Editing a nanobody against the ribonuclease P protein

Target, the ribonuclease P protein component from Dermabacteraceae: MRAASRLRHNDDFRLTTRQGVSAARSHVVVHLAILSSPEVKRIQEEPRVGFVVSKKVGNSVVRSRTKRRLREIMRARLDRLPAYATVVVRTRAGINDIGHDTLVSEVDSALTSALGKLAKRNATHEGTRG

Starting nanobody (both chains are numbered sequentially): QVQLQESGGGLVQAGGSLRLSCTTSGLTFSSTLMSWFRQAPGEEREFVGAIVAKDGNTDYADSVKGRFTISRDNAKNTFYLQMNSLKTEDTAVYYCAAIRLSRGGPPKRWFYWGQGTQVTVSS

Co-folded model of the target and the binder:
């Protein structure tokens, strides 16, 4: 994944998780936000993705492998993200026990769900007219 | 200019089926996530499900899983909601909404709504 597509700063992780929408599956949680307001220090049109791999997942070797699996999955999904999007993918217990196809299915489902929730949030702000 | 047009709503008996369509124009269809929402009288708009146009990946609200299916026809720039085993609780105005996933275009618009189509499920 290119450096421009990586979420790097703790503040941006916090903004994404605290102000974004989320969708949880058995082994991952996907957080999604649009970071374009004046209070955002690092505004970027190209989407960025960060990863939070819990120490409960395993030792440093296991965590590095898990992060690489998630990074590869998300690298192929950058074109599913709207402008100014930030995504944080968090691990849940048992992620080492599932195969690649199952993990991909969970990430895809969670990402699609988070995008739908984002659309709902904007619909609420616009209201119903007519 | 982006337009979304729902069609296919109507009156149907409980246990029946109905298919809604959402025809799109003014978007790069392969760079779109489409969502279906519904709103019953006196309630907030409820997420029904979504599909990523490029690869057909879908997700559904728990209340409709196994009964509703979202699909697309990229050649016709059209999304569908197939509703089976309909219940009176499914009575609502159904809206399609699109999220633009491509970069560029109008700077302040990344989502769009249709006008809605009424679905009424009678017992």
């Amino acid at each position: 994944m290119r450096a421009a597509s990586r979420l790097r700063h703790n503040d941006d992780f916090r903004l994404t998780t605290r102000q974004g929408v989320s969708a949880a599956r058995s082994h991952v949680v996907v957080h999604l936000a649009i970071l374009s307001s004046p209070e955002v220090k690092r505004i970027q049109e190209e989407p960025r993705v960060g990863f939070v791999v819990s120490k409960k997942v395993g030792n440093s070797v296991v965590r590095s492998r898990t992060k690489r699996r998630l990074r590869e999955i998300m690298r192929a999904r950058l074109d599913r993200l709207p402008a100014y999007a930030t995504v944080v993918v968090r691990t849940r217990a048992g992620i080492n026990d599932i195969g690649h196809d199952t993990l991909v299915s969970e990430v895809d489902s969670a990402l699609t769900s988070a995008l739908g929730k984002l659309a709902k949030r904007n619909a609420t702000h616009e209201g119903t007219r007519g | 200019q982006v337009q979304l047009q729902e069609s296919g709503g109507g009156l149907v008996q409980a246990g029946g089926s109905l298919r809604l369509s959402c025809t799109t124009s003014g978007l790069t269809f392969s760079s779109t996530l489409m969502s279906w929402f519904r709103q019953a009288p006196g309630e907030e708009r409820e997420f029904v499900g979504a599909i990523v146009a490029k690869d057909g990946n879908t997700d559904y609200a728990d209340s409709v899983k196994g009964r509703f299916t979202i699909s697309r026809d990229n050649a016709k720039n059209t999304f569908y909601l197939q509703m089976n085993s309909l219940k009176t609780e499914d009575t609502a105005v159904y809206y399609c909404a699109a999220i633009r996933l491509s970069r560029g275009g109008p700077p302040k618009r990344w989502f769009y709504w249709g006008q809605g189509t009424q679905v009424t499920v009678s017992s």

All structures were generated by a model and all binding effects were predicted from them, so nothing here was measured.

The first candidate carried Trp110Leu in the binder's CDR3, where the tryptophan had rested against the target's helical Leu118 and Asn122. The edit was predicted to be a large improvement. Leu110 met target Ile34 instead, and binder Ile99 and Leu101 both gained contact with target Pro82. The smaller side chain may have let the loop settle more closely. This candidate became the parent, the design on which further edits were made.

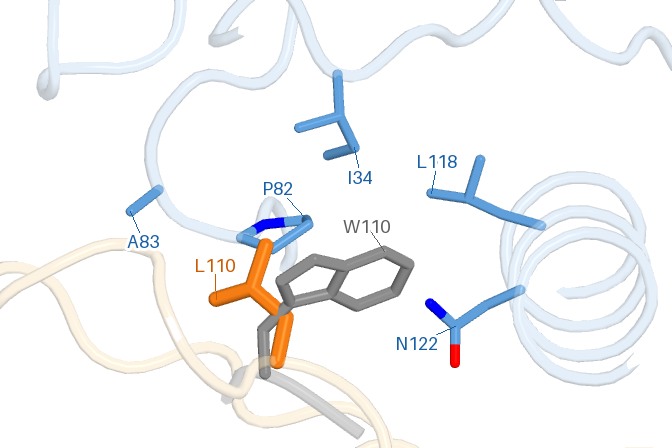
Trp110Leu near target Ile34, Leu118 and Asn122, with the old side chain gray, the new one orange and target residues blue. In every panel, a dashed line is a polar contact in that particular model; a bond that most other predictions lack is treated as absent in the text.

Next came Leu33Phe in CDR1, where the leucine had touched target Thr112 and Leu115. With this edit, predicted affinity rose. Phe33 kept both contacts and added target Gly116, plausibly because a glycine leaves room on a helix for a broad ring. The pose also shifted, bringing binder Ile99 against target Leu118 and breaking the salt bridge from binder Asp59 to target Arg25. The edit joined Trp110Leu in the parent.

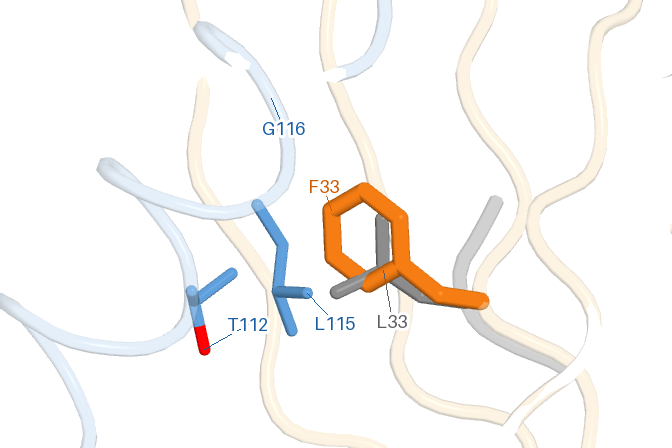
Leu33Phe beside target Thr112, Leu115 and Gly116.

Leu101Tyr changed a CDR3 leucine that lay along the target loop of Arg80, Leu81 and Pro82. The computed outcome was a steep decline in binding. Tyr101 left that loop for target Pro47, and neighboring binder Ser102 lost its hydrogen bonds to the backbone of target Leu78 and Leu81. The ring probably did not fit the leucine's site.

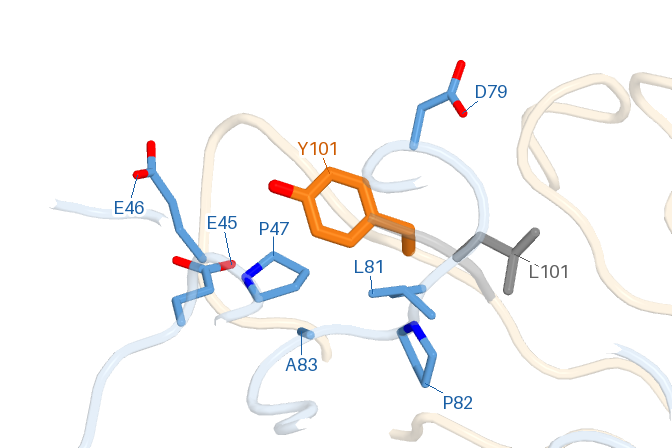
Leu101Tyr with target Pro47, Leu81 and Pro82.

Another candidate paired Lys54Glu in CDR2 with Leu101Pro. The lysine had formed a salt bridge with target Asp79, and the leucine had covered target Arg80 through Pro82. Checked in silico, the pair looked like a major downgrade. Glu54 found a salt bridge with target Arg80, but Pro101 made no lasting contact. Losing the leucine's packing was a likely cause, although the charge reversal could have contributed.

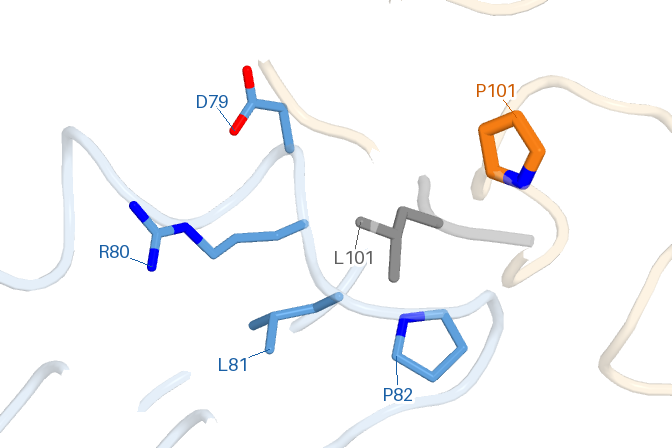
Leu101Pro beside target Asp79, Arg80, Leu81 and Pro82.

Phe33Pro and Val52Asp replaced the ring on target Thr112, Leu115 and Gly116 and a CDR2 valine touching target Arg80. Taken together, they appeared to strongly disfavor modelled binding. The binder could no longer be placed reliably, so no new contacts could be read. Proline may have both removed packing and distorted CDR1.

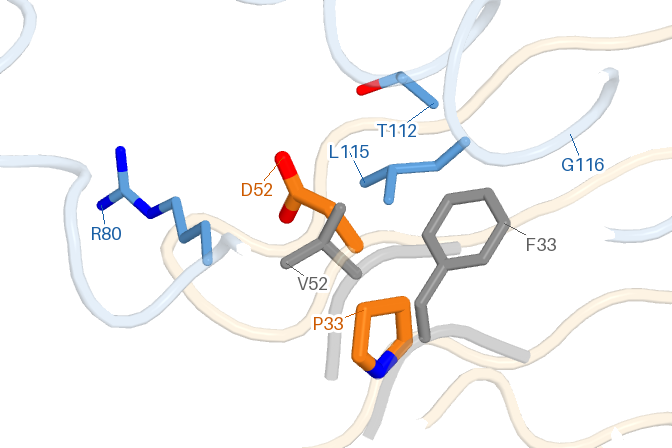
Phe33Pro and Val52Asp laid onto the parent's pose, with target Arg80, Thr112, Leu115 and Gly116.

Arg100Leu altered a CDR3 residue that only grazed target Pro82 and Ala83. The edit was predicted to be a setback. Leu100 grazed the same pair, so the contacts did not explain the result.

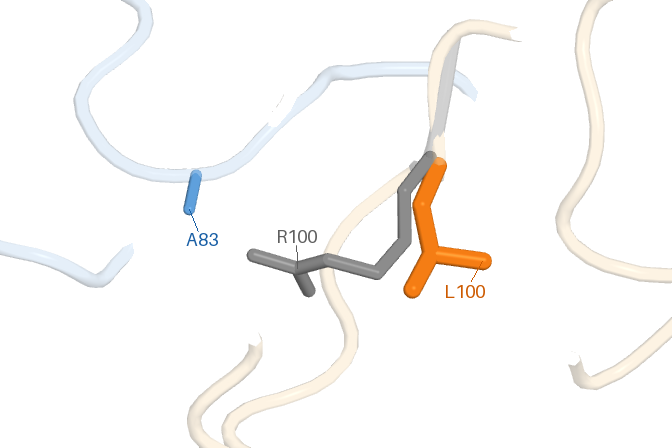
Arg100Leu near target Ala83.

Phe33His put a different ring where phenylalanine met target Thr112, Leu115 and Gly116. Predicted affinity stayed about where it was. In a shifted pose, His33 touched target Thr112 and Leu115 and hydrogen-bonded to the backbone of the former. New polar contacts may have offset lost packing. The parent kept phenylalanine.

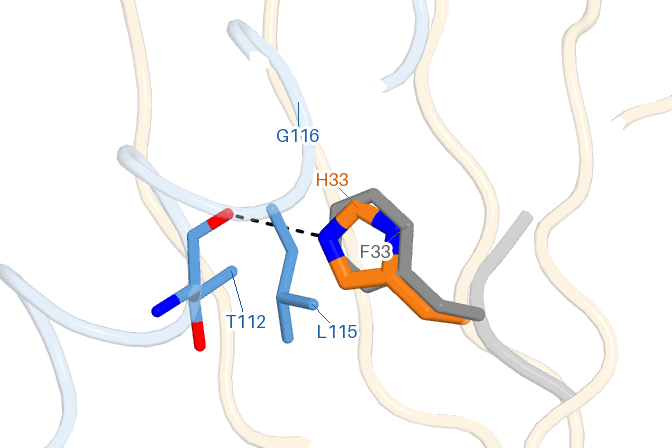
Phe33His against target Thr112, Leu115 and Gly116.

Two edits were then made together: Ser35Asp, at the fringe of target Gly116 and Ala119, and Arg100His, at the fringe of target Pro82 and Ala83. The predicted outcome for binding was a sharp decline. No dependable pose emerged. Burying an aspartate beside a nonpolar stretch of helix could have been costly, but the two effects could not be separated.

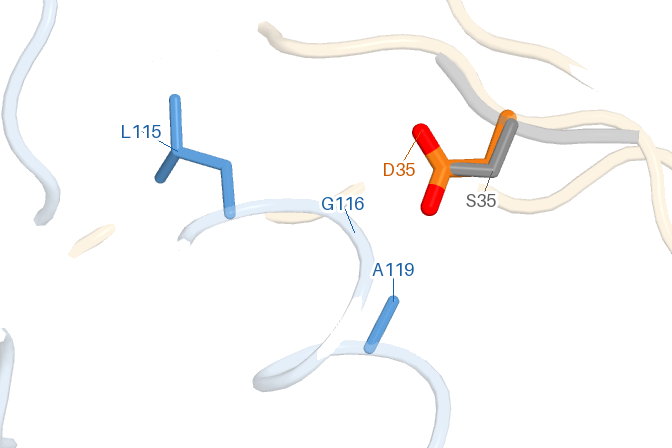
Ser35Asp laid onto the parent's pose, near target Leu115, Gly116 and Ala119.

Phe33Glu and Arg109Asp replaced the ring on the target helix and a CDR3 arginine paired with target Glu126. In silico, this looked like a downgrade. Both new residues formed salt bridges, Glu33 with target Arg80 and Asp109 with target Arg129. However, the pose moved, binder position 33 lost its helix contacts, and binder Asp55 lost its own bridge to target Arg80. The new charge pairs apparently did not repay those losses.

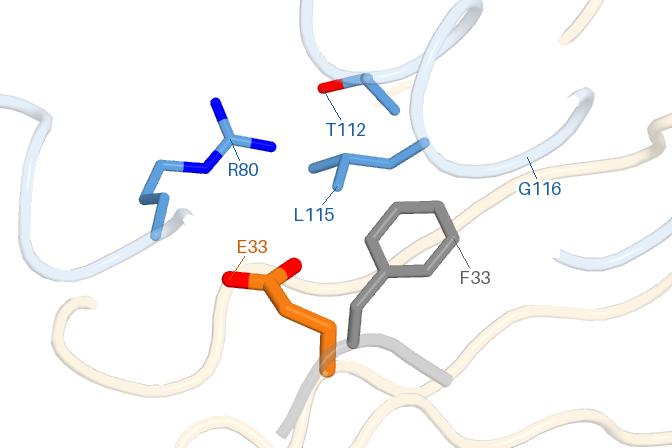
Phe33Glu with target Arg80, Thr112, Leu115 and Gly116.

Asn57Ser shortened a CDR2 residue in light contact with target Asp108 and Thr112. On its own, it appeared to disfavor predicted binding. Ser57 brushed target Arg80 and Thr112, and binder Lys54 stopped packing against target Asp79. These small differences offered no clear explanation.

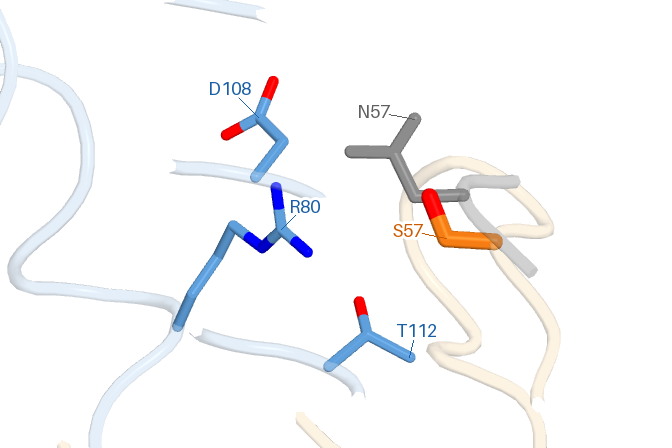
Asn57Ser among target Arg80, Asp108 and Thr112.

Val52Asp was then tried alone, replacing the valine that leaned on target Arg80. By prediction, it was likely a wash. Asp52 formed a salt bridge with that arginine, while CDR3 lost contacts with target Leu78 and Ala83, perhaps an even trade. Valine stayed, and the result pointed to Phe33Pro as the main liability in the earlier pair.

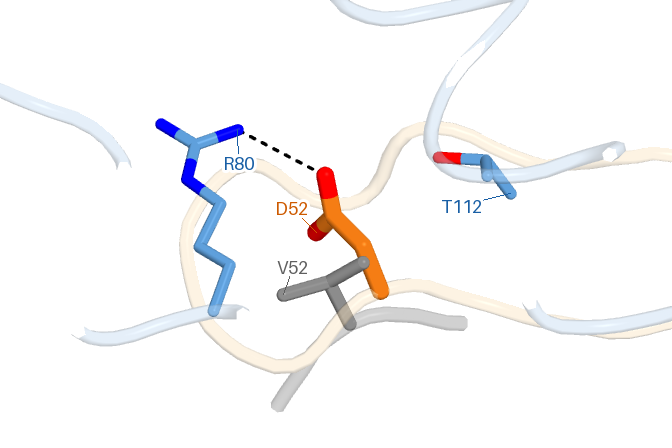
Val52Asp beside target Arg80 and Thr112.

Asp59Pro changed a CDR2 residue resting on target Thr112. With this edit, computed affinity fell steeply. Pro59 still touched the threonine, so the contacts did not account for the drop. Proline lacks an amide hydrogen and restricts the backbone, which may have disturbed the binder's local structure.

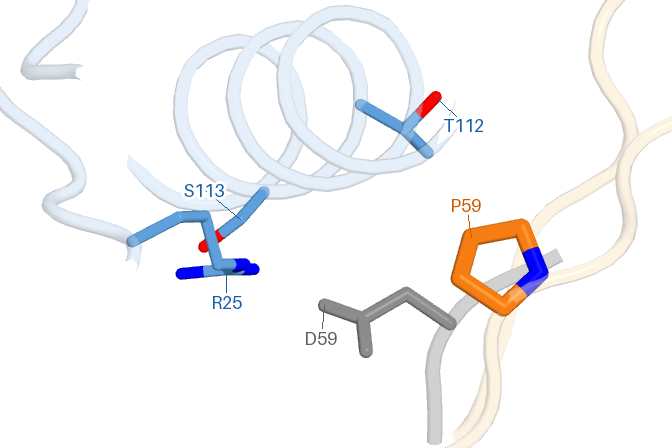
Asp59Pro near target Arg25, Thr112 and Ser113.

The same aspartate on target Thr112 was next changed by Asp59Glu. The expected outcome for binding was essentially no change. Glu59 lay against target Ser113 instead, suggesting room for a longer acid with an ordinary backbone. The edit was not kept.

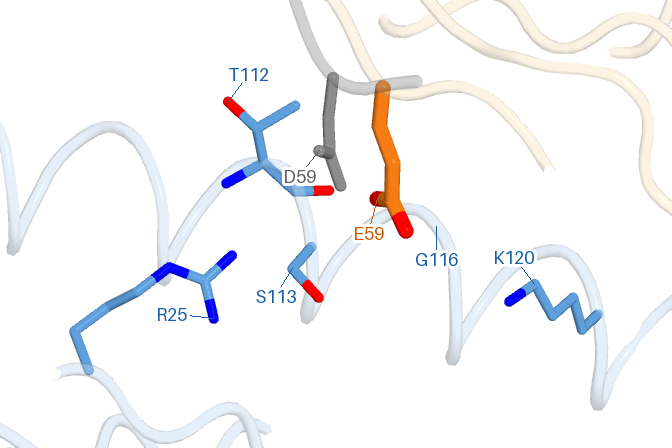
Asp59Glu with target Arg25, Thr112 and Ser113.

Leu101Ile swapped the leucine on target Arg80, Leu81 and Pro82 for its isomer. Checked computationally, it looked like a downgrade. Ile101 touched the same residues, but hydrogen bonding to the backbone of target Leu78 and Leu81 passed from binder Ser102 to binder Arg103. Together with the tyrosine and proline results, this suggested that leucine's shape mattered as well as its hydrophobicity.

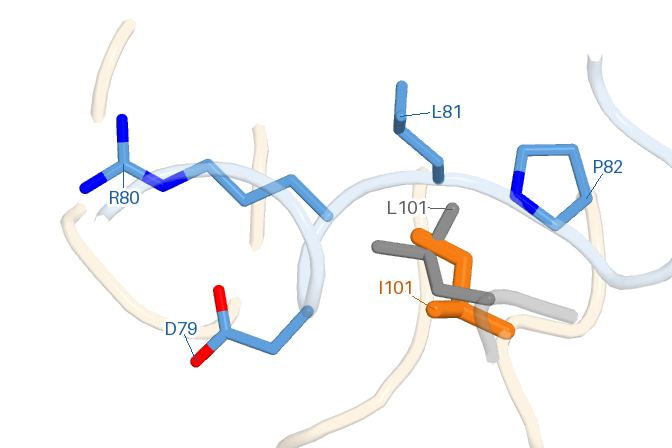
Leu101Ile along target Asp79, Arg80, Leu81 and Pro82.

Leu110Ile made the same swap where leucine touched target Ile34 and Ala83. Taken alone, it appeared binding-neutral in the model. Ile110 only skimmed the target, and binder Arg103 again took over the bond to target Leu78. Since loose contact was tolerated here, the earlier gain may have come mostly from removing tryptophan's bulk. Leucine stayed in the parent.

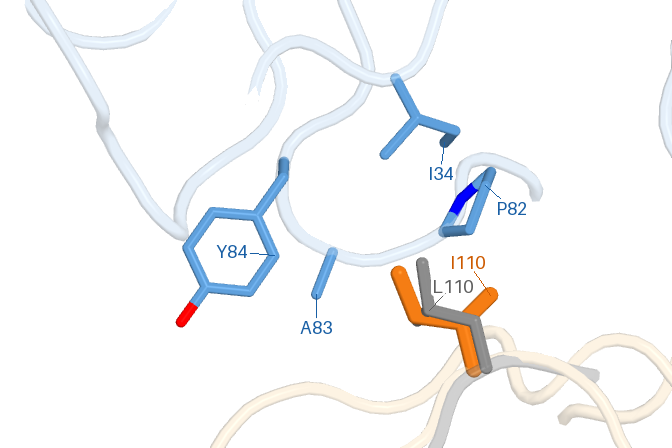
Leu110Ile near target Ile34, Pro82, Ala83 and Tyr84.

Asp55Gly removed a CDR2 side chain that formed a salt bridge with target Arg80 but also sat near the like-charged target Asp108. The edit was predicted to make little difference. Gly55 hardly reached the arginine, which hydrogen-bonded to binder Asn57 instead. Losing an attraction and a repulsion together may have balanced out. Aspartate was retained.

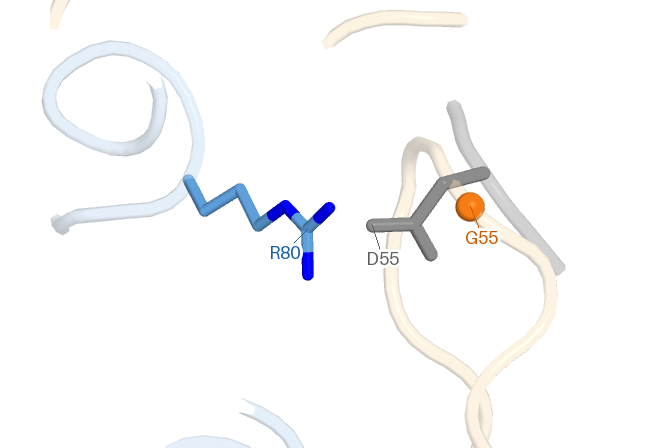
Asp55Gly beside target Arg80.

Ser102Ala and Phe111Leu came together in CDR3. The serine had touched target Pro47 and hydrogen-bonded to the backbone of target Leu78 and Leu81, while the phenylalanine had lain on target Leu118 and Asn122. With both edits, predicted affinity rose. Ala102 kept only the backbone-to-backbone bond with target Leu81. Leu111 met target Ala119, Asn122 and Ala123, and binder Leu110 gained target Leu118 and Asn122. The two leucines may have fitted the helix better, though neither edit could be credited alone. This candidate became the parent.

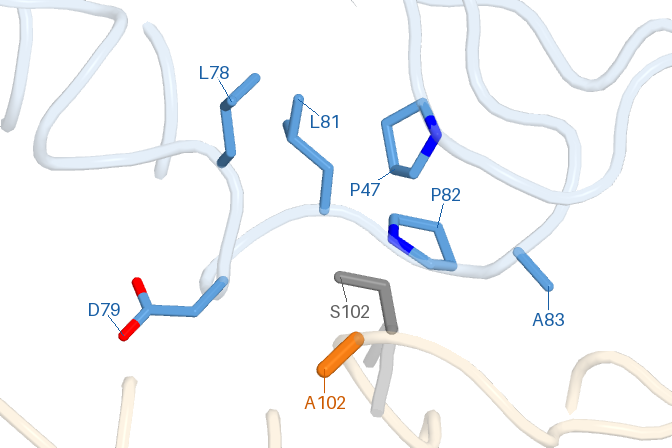
Ser102Ala with target Pro47, Leu78 and Leu81.

Asn57Asp and Asp59Asn moved a negative charge within CDR2, where the asparagine now touched target Thr112 and the aspartate target Ser113. The modelled outcome was a large decline in binding. Asp57 formed a salt bridge with target Arg80 but lay close to target Asp108, while Asn59 touched target Thr112. Repulsion between the acids may have contributed, as may the loss of charge at binder position 59.

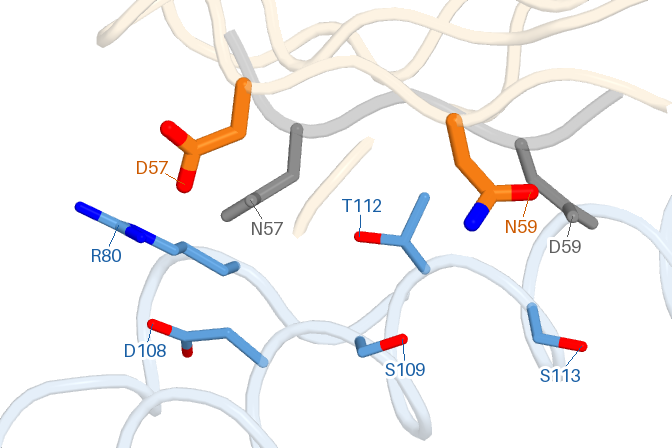
Asn57Asp and Asp59Asn near target Arg80, Asp108, Thr112 and Ser113.

The best design carried Leu33Phe, Ser102Ala, Trp110Leu and Phe111Leu. Its interface was modelled with confidence, and it was predicted to bind far better than the starting nanobody.

Final sequence: QVQLQESGGGLVQAGGSLRLSCTTSGLTFSSTFMSWFRQAPGEEREFVGAIVAKDGNTDYADSVKGRFTISRDNAKNTFYLQMNSLKTEDTAVYYCAAIRLARGGPPKRLLYWGQGTQVTVSS

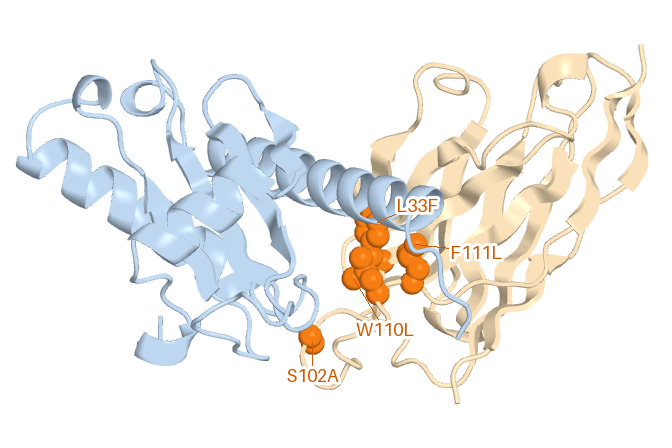
The whole final complex, with the target pale blue, the binder pale orange and side chains that differ from the start as orange spheres.

The predictions favored a binder that laid well-fitted nonpolar side chains on two target surfaces, the helix from Thr112 to Ala123 and the loop around Arg80 to Pro82. On the binder, that meant a ring at 33 (phenylalanine or histidine), leucine specifically at 101, and leucine or isoleucine in place of tryptophan at 110. Leu111 was favored in combination with Ala102, which preserved a backbone hydrogen bond to the target loop. The binder's framework residues Phe37, Phe47 and Trp113 also covered the helix, though they were never varied.

Around target Asp79, Arg80 and Asp108, CDR2 supplied polar contacts and tolerated some edits without gaining from any. The predictions disfavored proline at binder positions 59 and, in paired edits, 33 and 101. They also went against candidates that replaced binder Asn57 or Arg100, or put an acid at binder position 33 or 35. No candidate whose new side chain formed a salt bridge improved on its parent, so shape and packing appeared to count for more than added charge pairs.